# Minibinder substitutions against the Mth938-like domain-containing protein

The target was the Mth938-like domain-containing protein.

Target sequence: MVRIDSTTFGEIKIDGKVYYSDVIVWWDGRVEYREKSHVFAVDEYAKIAKEKPDCIVVGTGQAGVVRLEPQVLDLAREQGIEIFTEKSPKAIEIFNAFVKEGKRAVAVIHVTC

Starting minibinder: HLVTEREFQAHLQFAQDAFLFIVGLPEDVFEERVEDFLEALSVFTGLNATEREKRELLRELIEHKRAGGDAEATARLARRFFVRFLRRHGASQ

Here is the predicted structure of the unmutated complex.
């Protein structure tokens, strides 16, 4: 069972391993690097949505600077995918809770601002 | 603008974490990470660092890394910066 242990400025620890970049974390334990972006855009959403998760948890950074493109919210509603947005320290807590519930959760985590 | 003691301690911890991370990186990425830090700080405090303040911080971090400053010295540097930043912008704890 995957667990995001912690995040501080520029860092995120997942199953005891430290990453120094933004990440996508899947309910099955896959961890992917993502390019730094202050926008969660339709193209990234679409790639994630192809796997039909139950929910996407967006960690908006330590100060919460990430924005979602409005079309992402519309598409998620149409496709039955719940989206949650929180500052990254809280986002990882929400992701861990969903995984413990057996949900197909995906965390998209910005680790700096 | 007045900053509560709780807010001061939270923002100080954020600055200390950021400084510890930045000084562990190669110097050629310091400017981008300082910009990220100052952007987050502006969201937290509502106060915007000037370009002069950014360059001053960048120089201080480079000098600190080259001097071999440890984690405790890095935490003191973050505190010095944050207190100075608040005073220059008319805020206090």
């Amino acid at each position: 069972m995957v667990r995001i242990d912690s995040t501080t400025f520029g860092e995120i620890k997942i199953d005891g391993k430290v990453y120094y970049s933004d990440v996508i974390v899947w309910w099955d334990g896959r961890v992917e690097y993502r390019e730094k972006s202050h926008v969660f855009a339709v193209d990234e959403y679409a790639k994630i949505a192809k796997e039909k998760p139950d929910c996407i948890v967006v960690g908006t950074g330590q100060a919460g600077v990430v924005r979602l493109e409005p079309q992402v919210l519309d598409l998620a509603r149409e496709q039955g995918i719940e989206i949650f947005t929180e500052k990254s320290p809280k986002a990882i807590e929400i992701f861990n809770a969903f995984v413990k519930e057996g949900k197909r959760a995906v965390a998209v985590i910005h680790v700096t601002c | 603008h007045l900053v509560t003691e709780r807010e001061f301690q939270a923002h100080l911890q954020f600055a200390q974490d950021a400084f510890l991370f930045i000084v562990g990186l190669p110097e050629d990425v310091f400017e981008e990470r300082v910009e990220d830090f100052l952007e987050a700080l502006s969201v937290f405090t509502g106060l915007n660092a000037t370009e002069r303040e950014k360059r001053e911080l960048l120089r201080e971090l480079i000098e600190h890394k080259r001097a071999g400053g440890d984690a405790e010295a890095t935490a003191r540097l973050a505190r010095r910066f944050f207190v100075r930043f608040l005073r220059r912008h008319g805020a206090s704890q």

All structures and binding effects described here came from computational prediction, and none was measured in a laboratory.

## Charged contacts along the binder's first two helices

Binder Asp36, on helix 2, rested against target Phe9 and Cys113 and formed a salt bridge with target Lys36. The binder was modified by Asp36Phe, and its predicted affinity fell. The mutant could not be placed reliably on the target, probably because an uncharged ring could not replace the carboxylate paired with the lysine. The starting design remained the current lead.

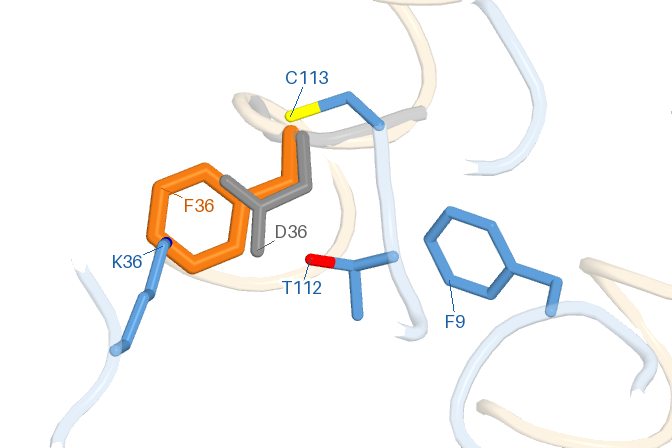
Asp36Phe laid onto the earlier pose, with the old side chain in gray, the new one in orange, and target Phe9, Lys36, Thr112 and Cys113 in blue. Only one of the repeated predictions is pictured each time, with dashes for its possible hydrogen bonds; a bond that most other predictions lack is treated as absent in the text.

Binder Leu20, on helix 1, had no consistent contact with the target. Leu20Arg left the design a stronger binder in the prediction. The arginine only grazed target Thr8 and Glu11, but attraction to the glutamate may have helped even without close packing. This mutant became the current lead.

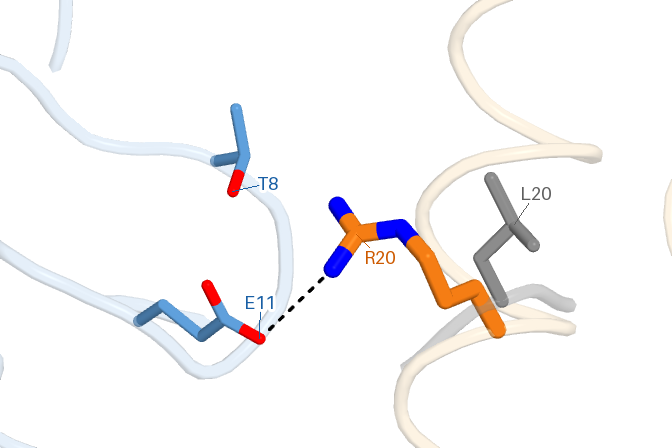
Leu20Arg beside target Thr8 and Glu11.

Binder Glu32, on helix 2, also formed a salt bridge with target Lys36. For the Glu32Tyr mutant, binding was expected to be weaker than the current lead's. No dependable bound arrangement emerged, which suggested that a neutral phenol was a poor substitute for an acid beside this lysine.

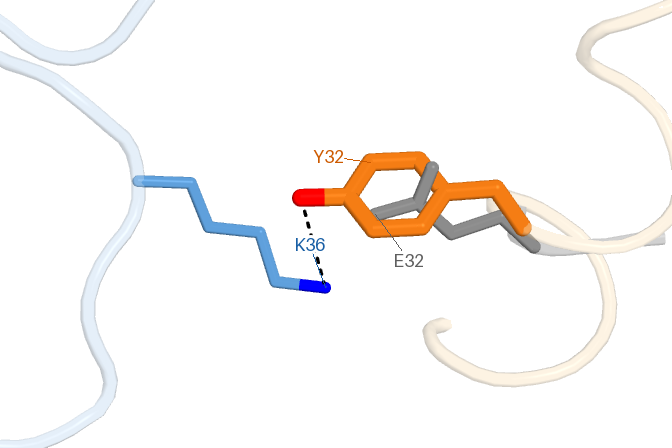
Glu32Tyr beside target Lys36.

Asp36Met replaced the binder aspartate that, in the current lead, paired with target Lys36 and touched target Cys113. Relative to that lead, predicted binding deteriorated sharply. The binder's position became uncertain. Methionine is more flexible than phenylalanine but just as uncharged, so the missing carboxylate was the likely common cause.

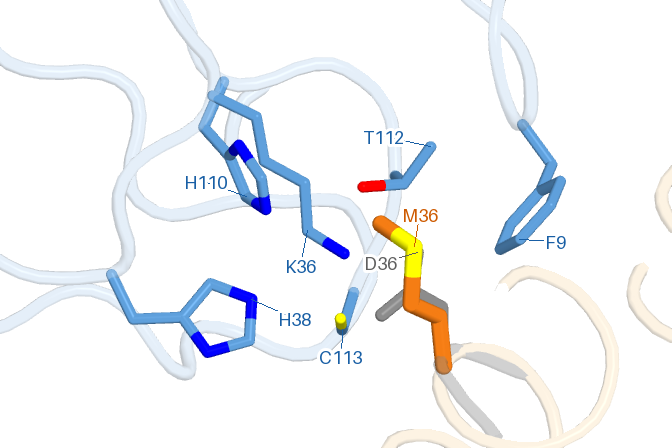
Asp36Met laid onto the earlier pose among target Phe9, Lys36, His38, His110, Thr112 and Cys113.

## Around target Phe9, Lys36, Cys113 and Ala63

Binder Ala18, on helix 1, lay against the ring of Phe9 in a target loop. Ala18Phe was predicted to make the design a much looser binder than the current lead. The model gave no trustworthy complex. A gap that suited a methyl group probably had no room for a second aromatic ring.

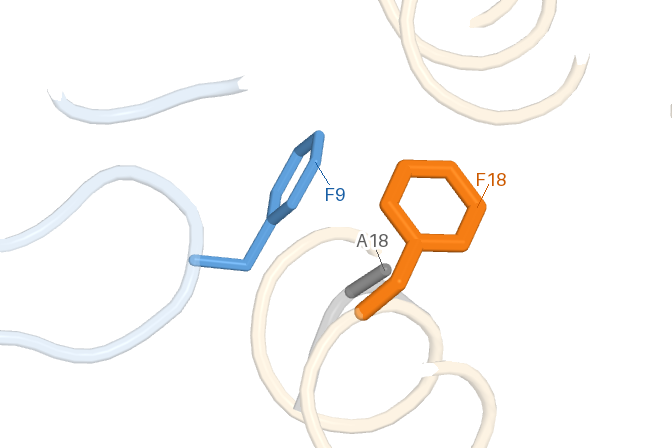
Ala18Phe next to target Phe9.

Arg20Met/Glu32Arg changed both the binder arginine that brushed target Thr8 and Glu11 and the binder glutamate paired with target Lys36. Set against the current lead, its computed binding was far inferior, and neither new side chain could be located with confidence. Arg32 would have faced a like charge, while Met20 would have given up any attraction to target Glu11. The share of the loss due to each could not be separated.

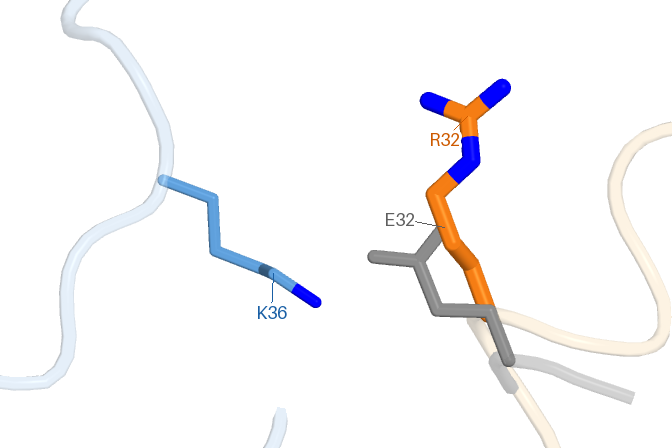
The Glu32Arg substitution of the double mutant, with target Lys36.

Binder Ala40, on helix 2, sat against target Cys113. With Ala40Glu, the binder's predicted affinity fell steeply. No reliable placement was found. The larger side chain may have crowded a close approach between helix and target, with a possible further cost for burying its charge.

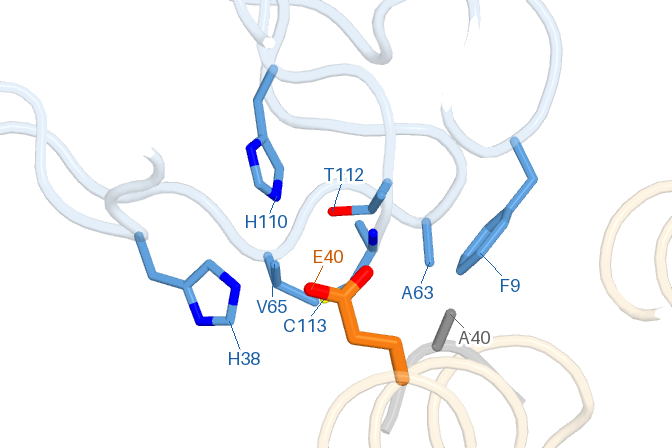
Ala40Glu laid onto the earlier pose near target Phe9, His38, Ala63, Val65, His110, Thr112 and Cys113.

One turn farther along, binder Val43 touched Ala63 in a target loop. Val43Asn left the design a much weaker binder in the model, without a well-defined docking position. Asparagine is close to valine in size, so polarity was the likelier problem: an amide pressed against a methyl group loses hydrogen bonds to water and gets none back. The current lead still carried only Leu20Arg.

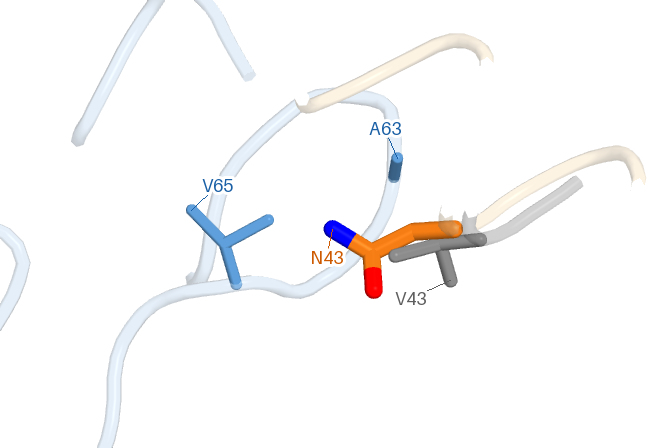
Val43Asn with target Ala63 and Val65.

## Helix 1 and the target segment from Thr8 to Glu11

Binder Phe21, on helix 1, lay across target Phe9 and Gly10. For the Phe21Val mutant, binding was expected to be much stronger than the current lead's. The valine nestled against target Gly10, Glu11 and Tyr20, and the changes spread beyond it. Binder Asp17 gained a hydrogen bond to target Thr8, and binder Leu25 met target Tyr20. Binder Arg33 hydrogen-bonded to that tyrosine's backbone and no longer sat close to the like charge of target Lys36. Removing the bulky ring apparently let both helices settle more snugly. Phe21Val was carried forward with Leu20Arg.

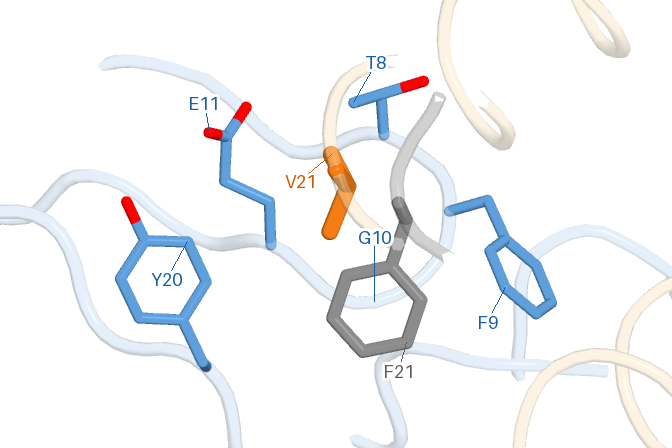
Phe21Val with target Thr8, Phe9, Gly10, Glu11 and Tyr20.

Binder Ala18 still rested on target Phe9 in this arrangement. Ala18Ile likely made the design a far looser binder than the current lead, according to the prediction. The bound geometry was unresolved. With both an aromatic and a branched aliphatic replacement disfavored, the simplest reading was a tight limit on size.

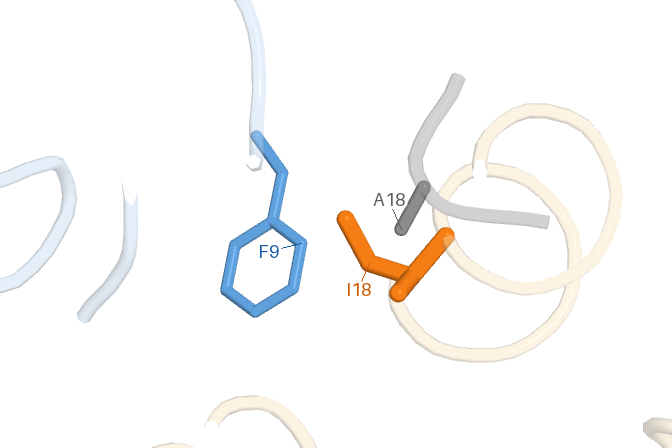
Ala18Ile next to target Phe9.

## Helix 2 and the loop before it

Glu32Asp shortened the binder acid that was salt-bridged to target Lys36. Set against the current lead, the mutant's modelled binding was superior. Asp32 kept the salt bridge, while binder Asp36 gained a hydrogen bond to target Thr112 and binder Glu39 came against target Val65. The shorter side chain may have preserved the charge pair while drawing helix 2 into a closer fit. The substitution was kept.

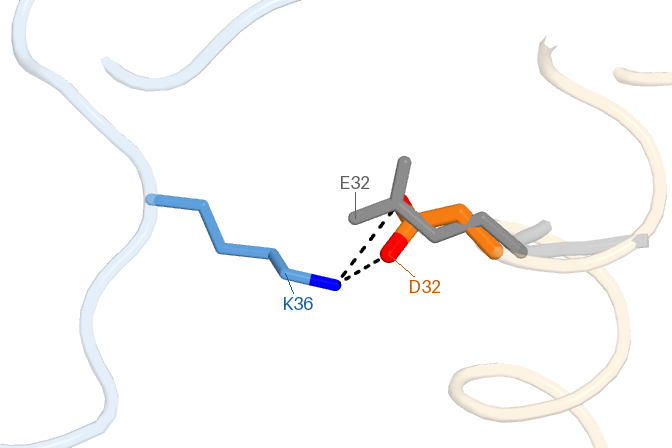
Glu32Asp beside target Lys36.

Binder Glu39, on helix 2, touched target Val65 and Cys113, whereas binder Ser92, in the C-terminal tail, made no lasting contact. The binder was modified by Glu39Ile/Ser92Leu, and its predicted affinity rose. Ile39 retained only the contact with Cys113, and Leu92 likewise had no steady partner on the target. A nonpolar side chain may have suited the cysteine better than an acid, but the contacts did not clearly explain the gain, and neither substitution was tested alone. Both entered the current lead.

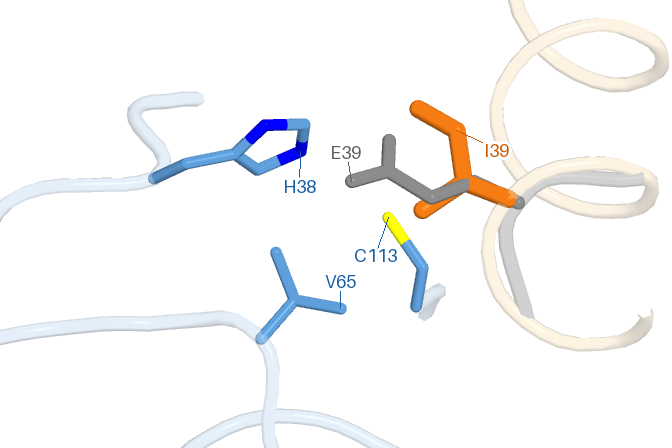
The Glu39Ile substitution of the double mutant, with target His38, Val65 and Cys113.

Binder Leu25, in the loop after helix 1, leaned on target Tyr20, and binder Phe37, on helix 2, leaned on target Phe9. Leu25His/Phe37Glu left the design a much weaker binder by prediction, with no credible docked structure. Both substitutions put polar groups where hydrophobic ones had covered aromatic rings, so either or both could have caused the loss.

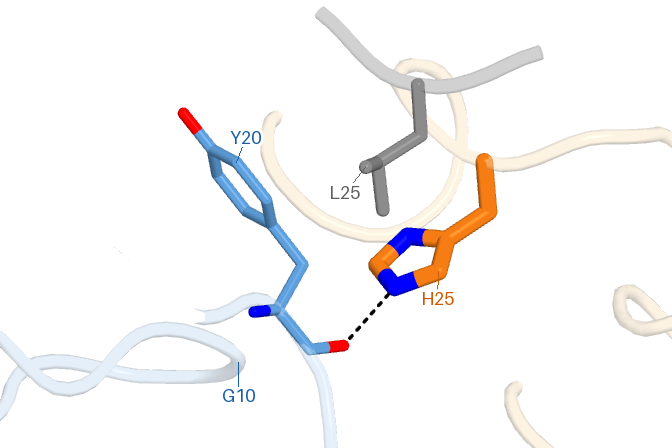
The Leu25His substitution of the double mutant, with target Gly10 and Tyr20.

## The face toward target Lys36, Thr112 and Cys113

By this point binder Asp36 touched target Phe9, Lys36, Thr112 and Cys113, with a salt bridge to the lysine and a hydrogen bond to the threonine. For the Asp36Val mutant, binding was expected to be much weaker than the current lead's. The model could not seat it with any certainty. Valine is compact, so excess bulk seemed a less likely cause than its inability to make either polar interaction.

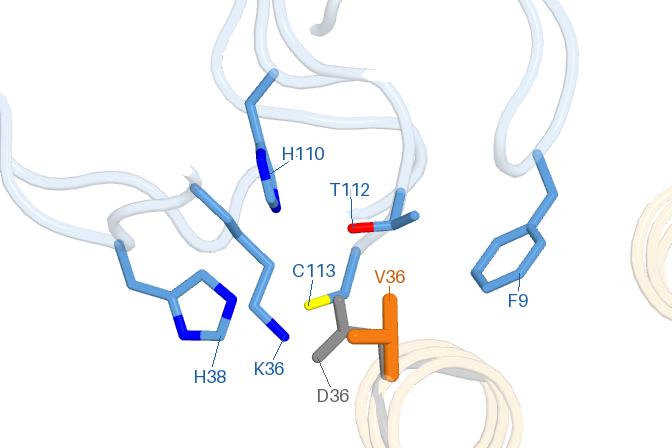
Asp36Val laid onto the earlier pose among target Phe9, Lys36, His38, His110, Thr112 and Cys113.

Asp32Tyr removed the binder's other salt bridge to target Lys36. Relative to the current lead, computed binding deteriorated greatly. The tyrosine did lie against the lysine, binder Asp17 came to rest on target Thr8, and binder Arg33 gained a hydrogen bond to the backbone of target Gly10. However, binder Asp36 lost its close packing with the lysine and its hydrogen bond to target Thr112. The added contacts apparently could not repay the missing charge and the disturbed neighbor, in line with Glu32Tyr.

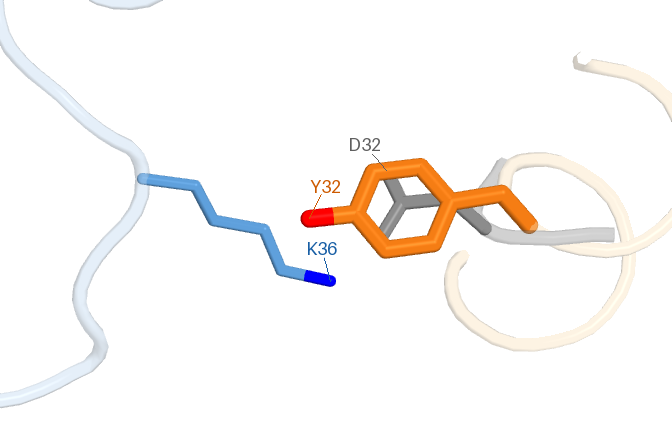
Asp32Tyr beside target Lys36.

Asp36Asn kept the shape of the binder aspartate lodged among target Phe9, Lys36, Thr112 and Cys113, but removed its charge. Set against the current lead, its predicted binding was far inferior. The binder adopted a different pose, in which Asn36 hydrogen-bonded to target Glu82 and Lys103 and touched target Phe98. That so similar a side chain did not preserve the original pose was the clearest suggestion that this position needed the negative charge itself.

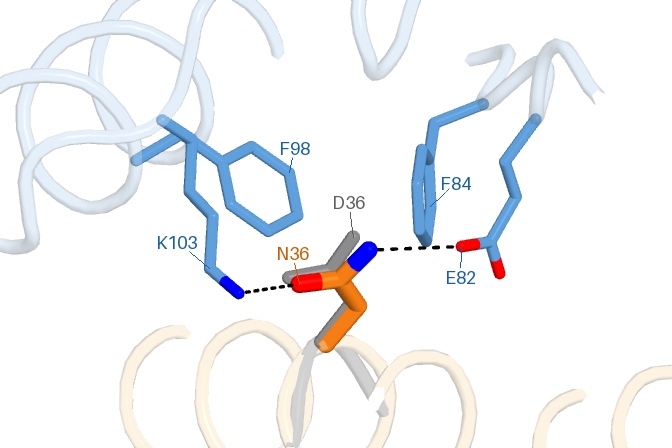
Asp36Asn, with the earlier binder laid onto the mutant's pose, near target Glu82, Phe84, Phe98 and Lys103.

Binder Ala40 still contacted only target Cys113. Ala40Leu was predicted to make the design a much looser binder than the current lead. The leucine reached target Phe9, Gln62 and Ala63 as well as Cys113, but binder Phe14 lost its contact with target Gln62. Although it touched more of the target, the leucine probably acted as a wedge. Together with Ala40Glu, this pointed to a size limit regardless of polarity.

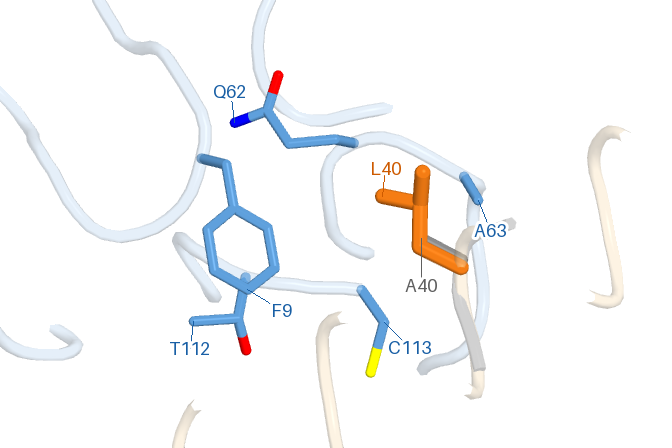
Ala40Leu among target Phe9, Gln62, Ala63, Thr112 and Cys113.

## The whole interface

The best design overall carried Leu20Arg/Phe21Val/Glu32Asp/Glu39Ile/Ser92Leu. It was predicted to bind far better than the starting design, and its interface was modelled with confidence.

Final sequence: HLVTEREFQAHLQFAQDAFRVIVGLPEDVFEDRVEDFLIALSVFTGLNATEREKRELLRELIEHKRAGGDAEATARLARRFFVRFLRRHGALQ

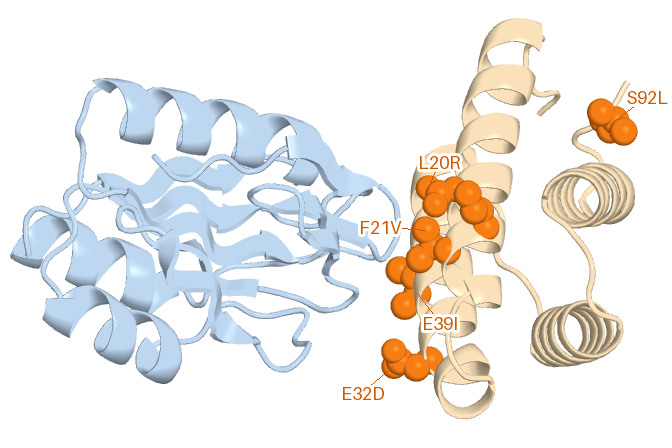
The final complex, with the target in pale blue, the binder in pale orange, and side chains that differ from the start as orange spheres.

The predictions favored a binder that surrounded target Phe9 with nonpolar side chains, here binder Phe14, Ala18, Ile22 and Phe37. Further nonpolar contacts flanked this cluster: binder Leu25 on target Tyr20, binder Ile39 and Ala40 on target Cys113, and binder Val43 and Phe44 on target Ala63. Fit appeared to matter more than bulk, with alanine preferred at binder positions 18 and 40, and valine over phenylalanine at 21.

They also favored complementary charges. Binder Asp32 and Asp36 both paired with target Lys36, and Asp36 also hydrogen-bonded to target Thr112. In the final complex, binder Arg20 formed a salt bridge with target Glu11, and binder Arg33 hydrogen-bonded to the backbone of target Tyr20.

On these predictions, the binder changes to avoid were removing the acid at 32 or 36, enlarging the alanine at 18 or 40, placing a polar amide at 43, and making 25 and 37 polar together.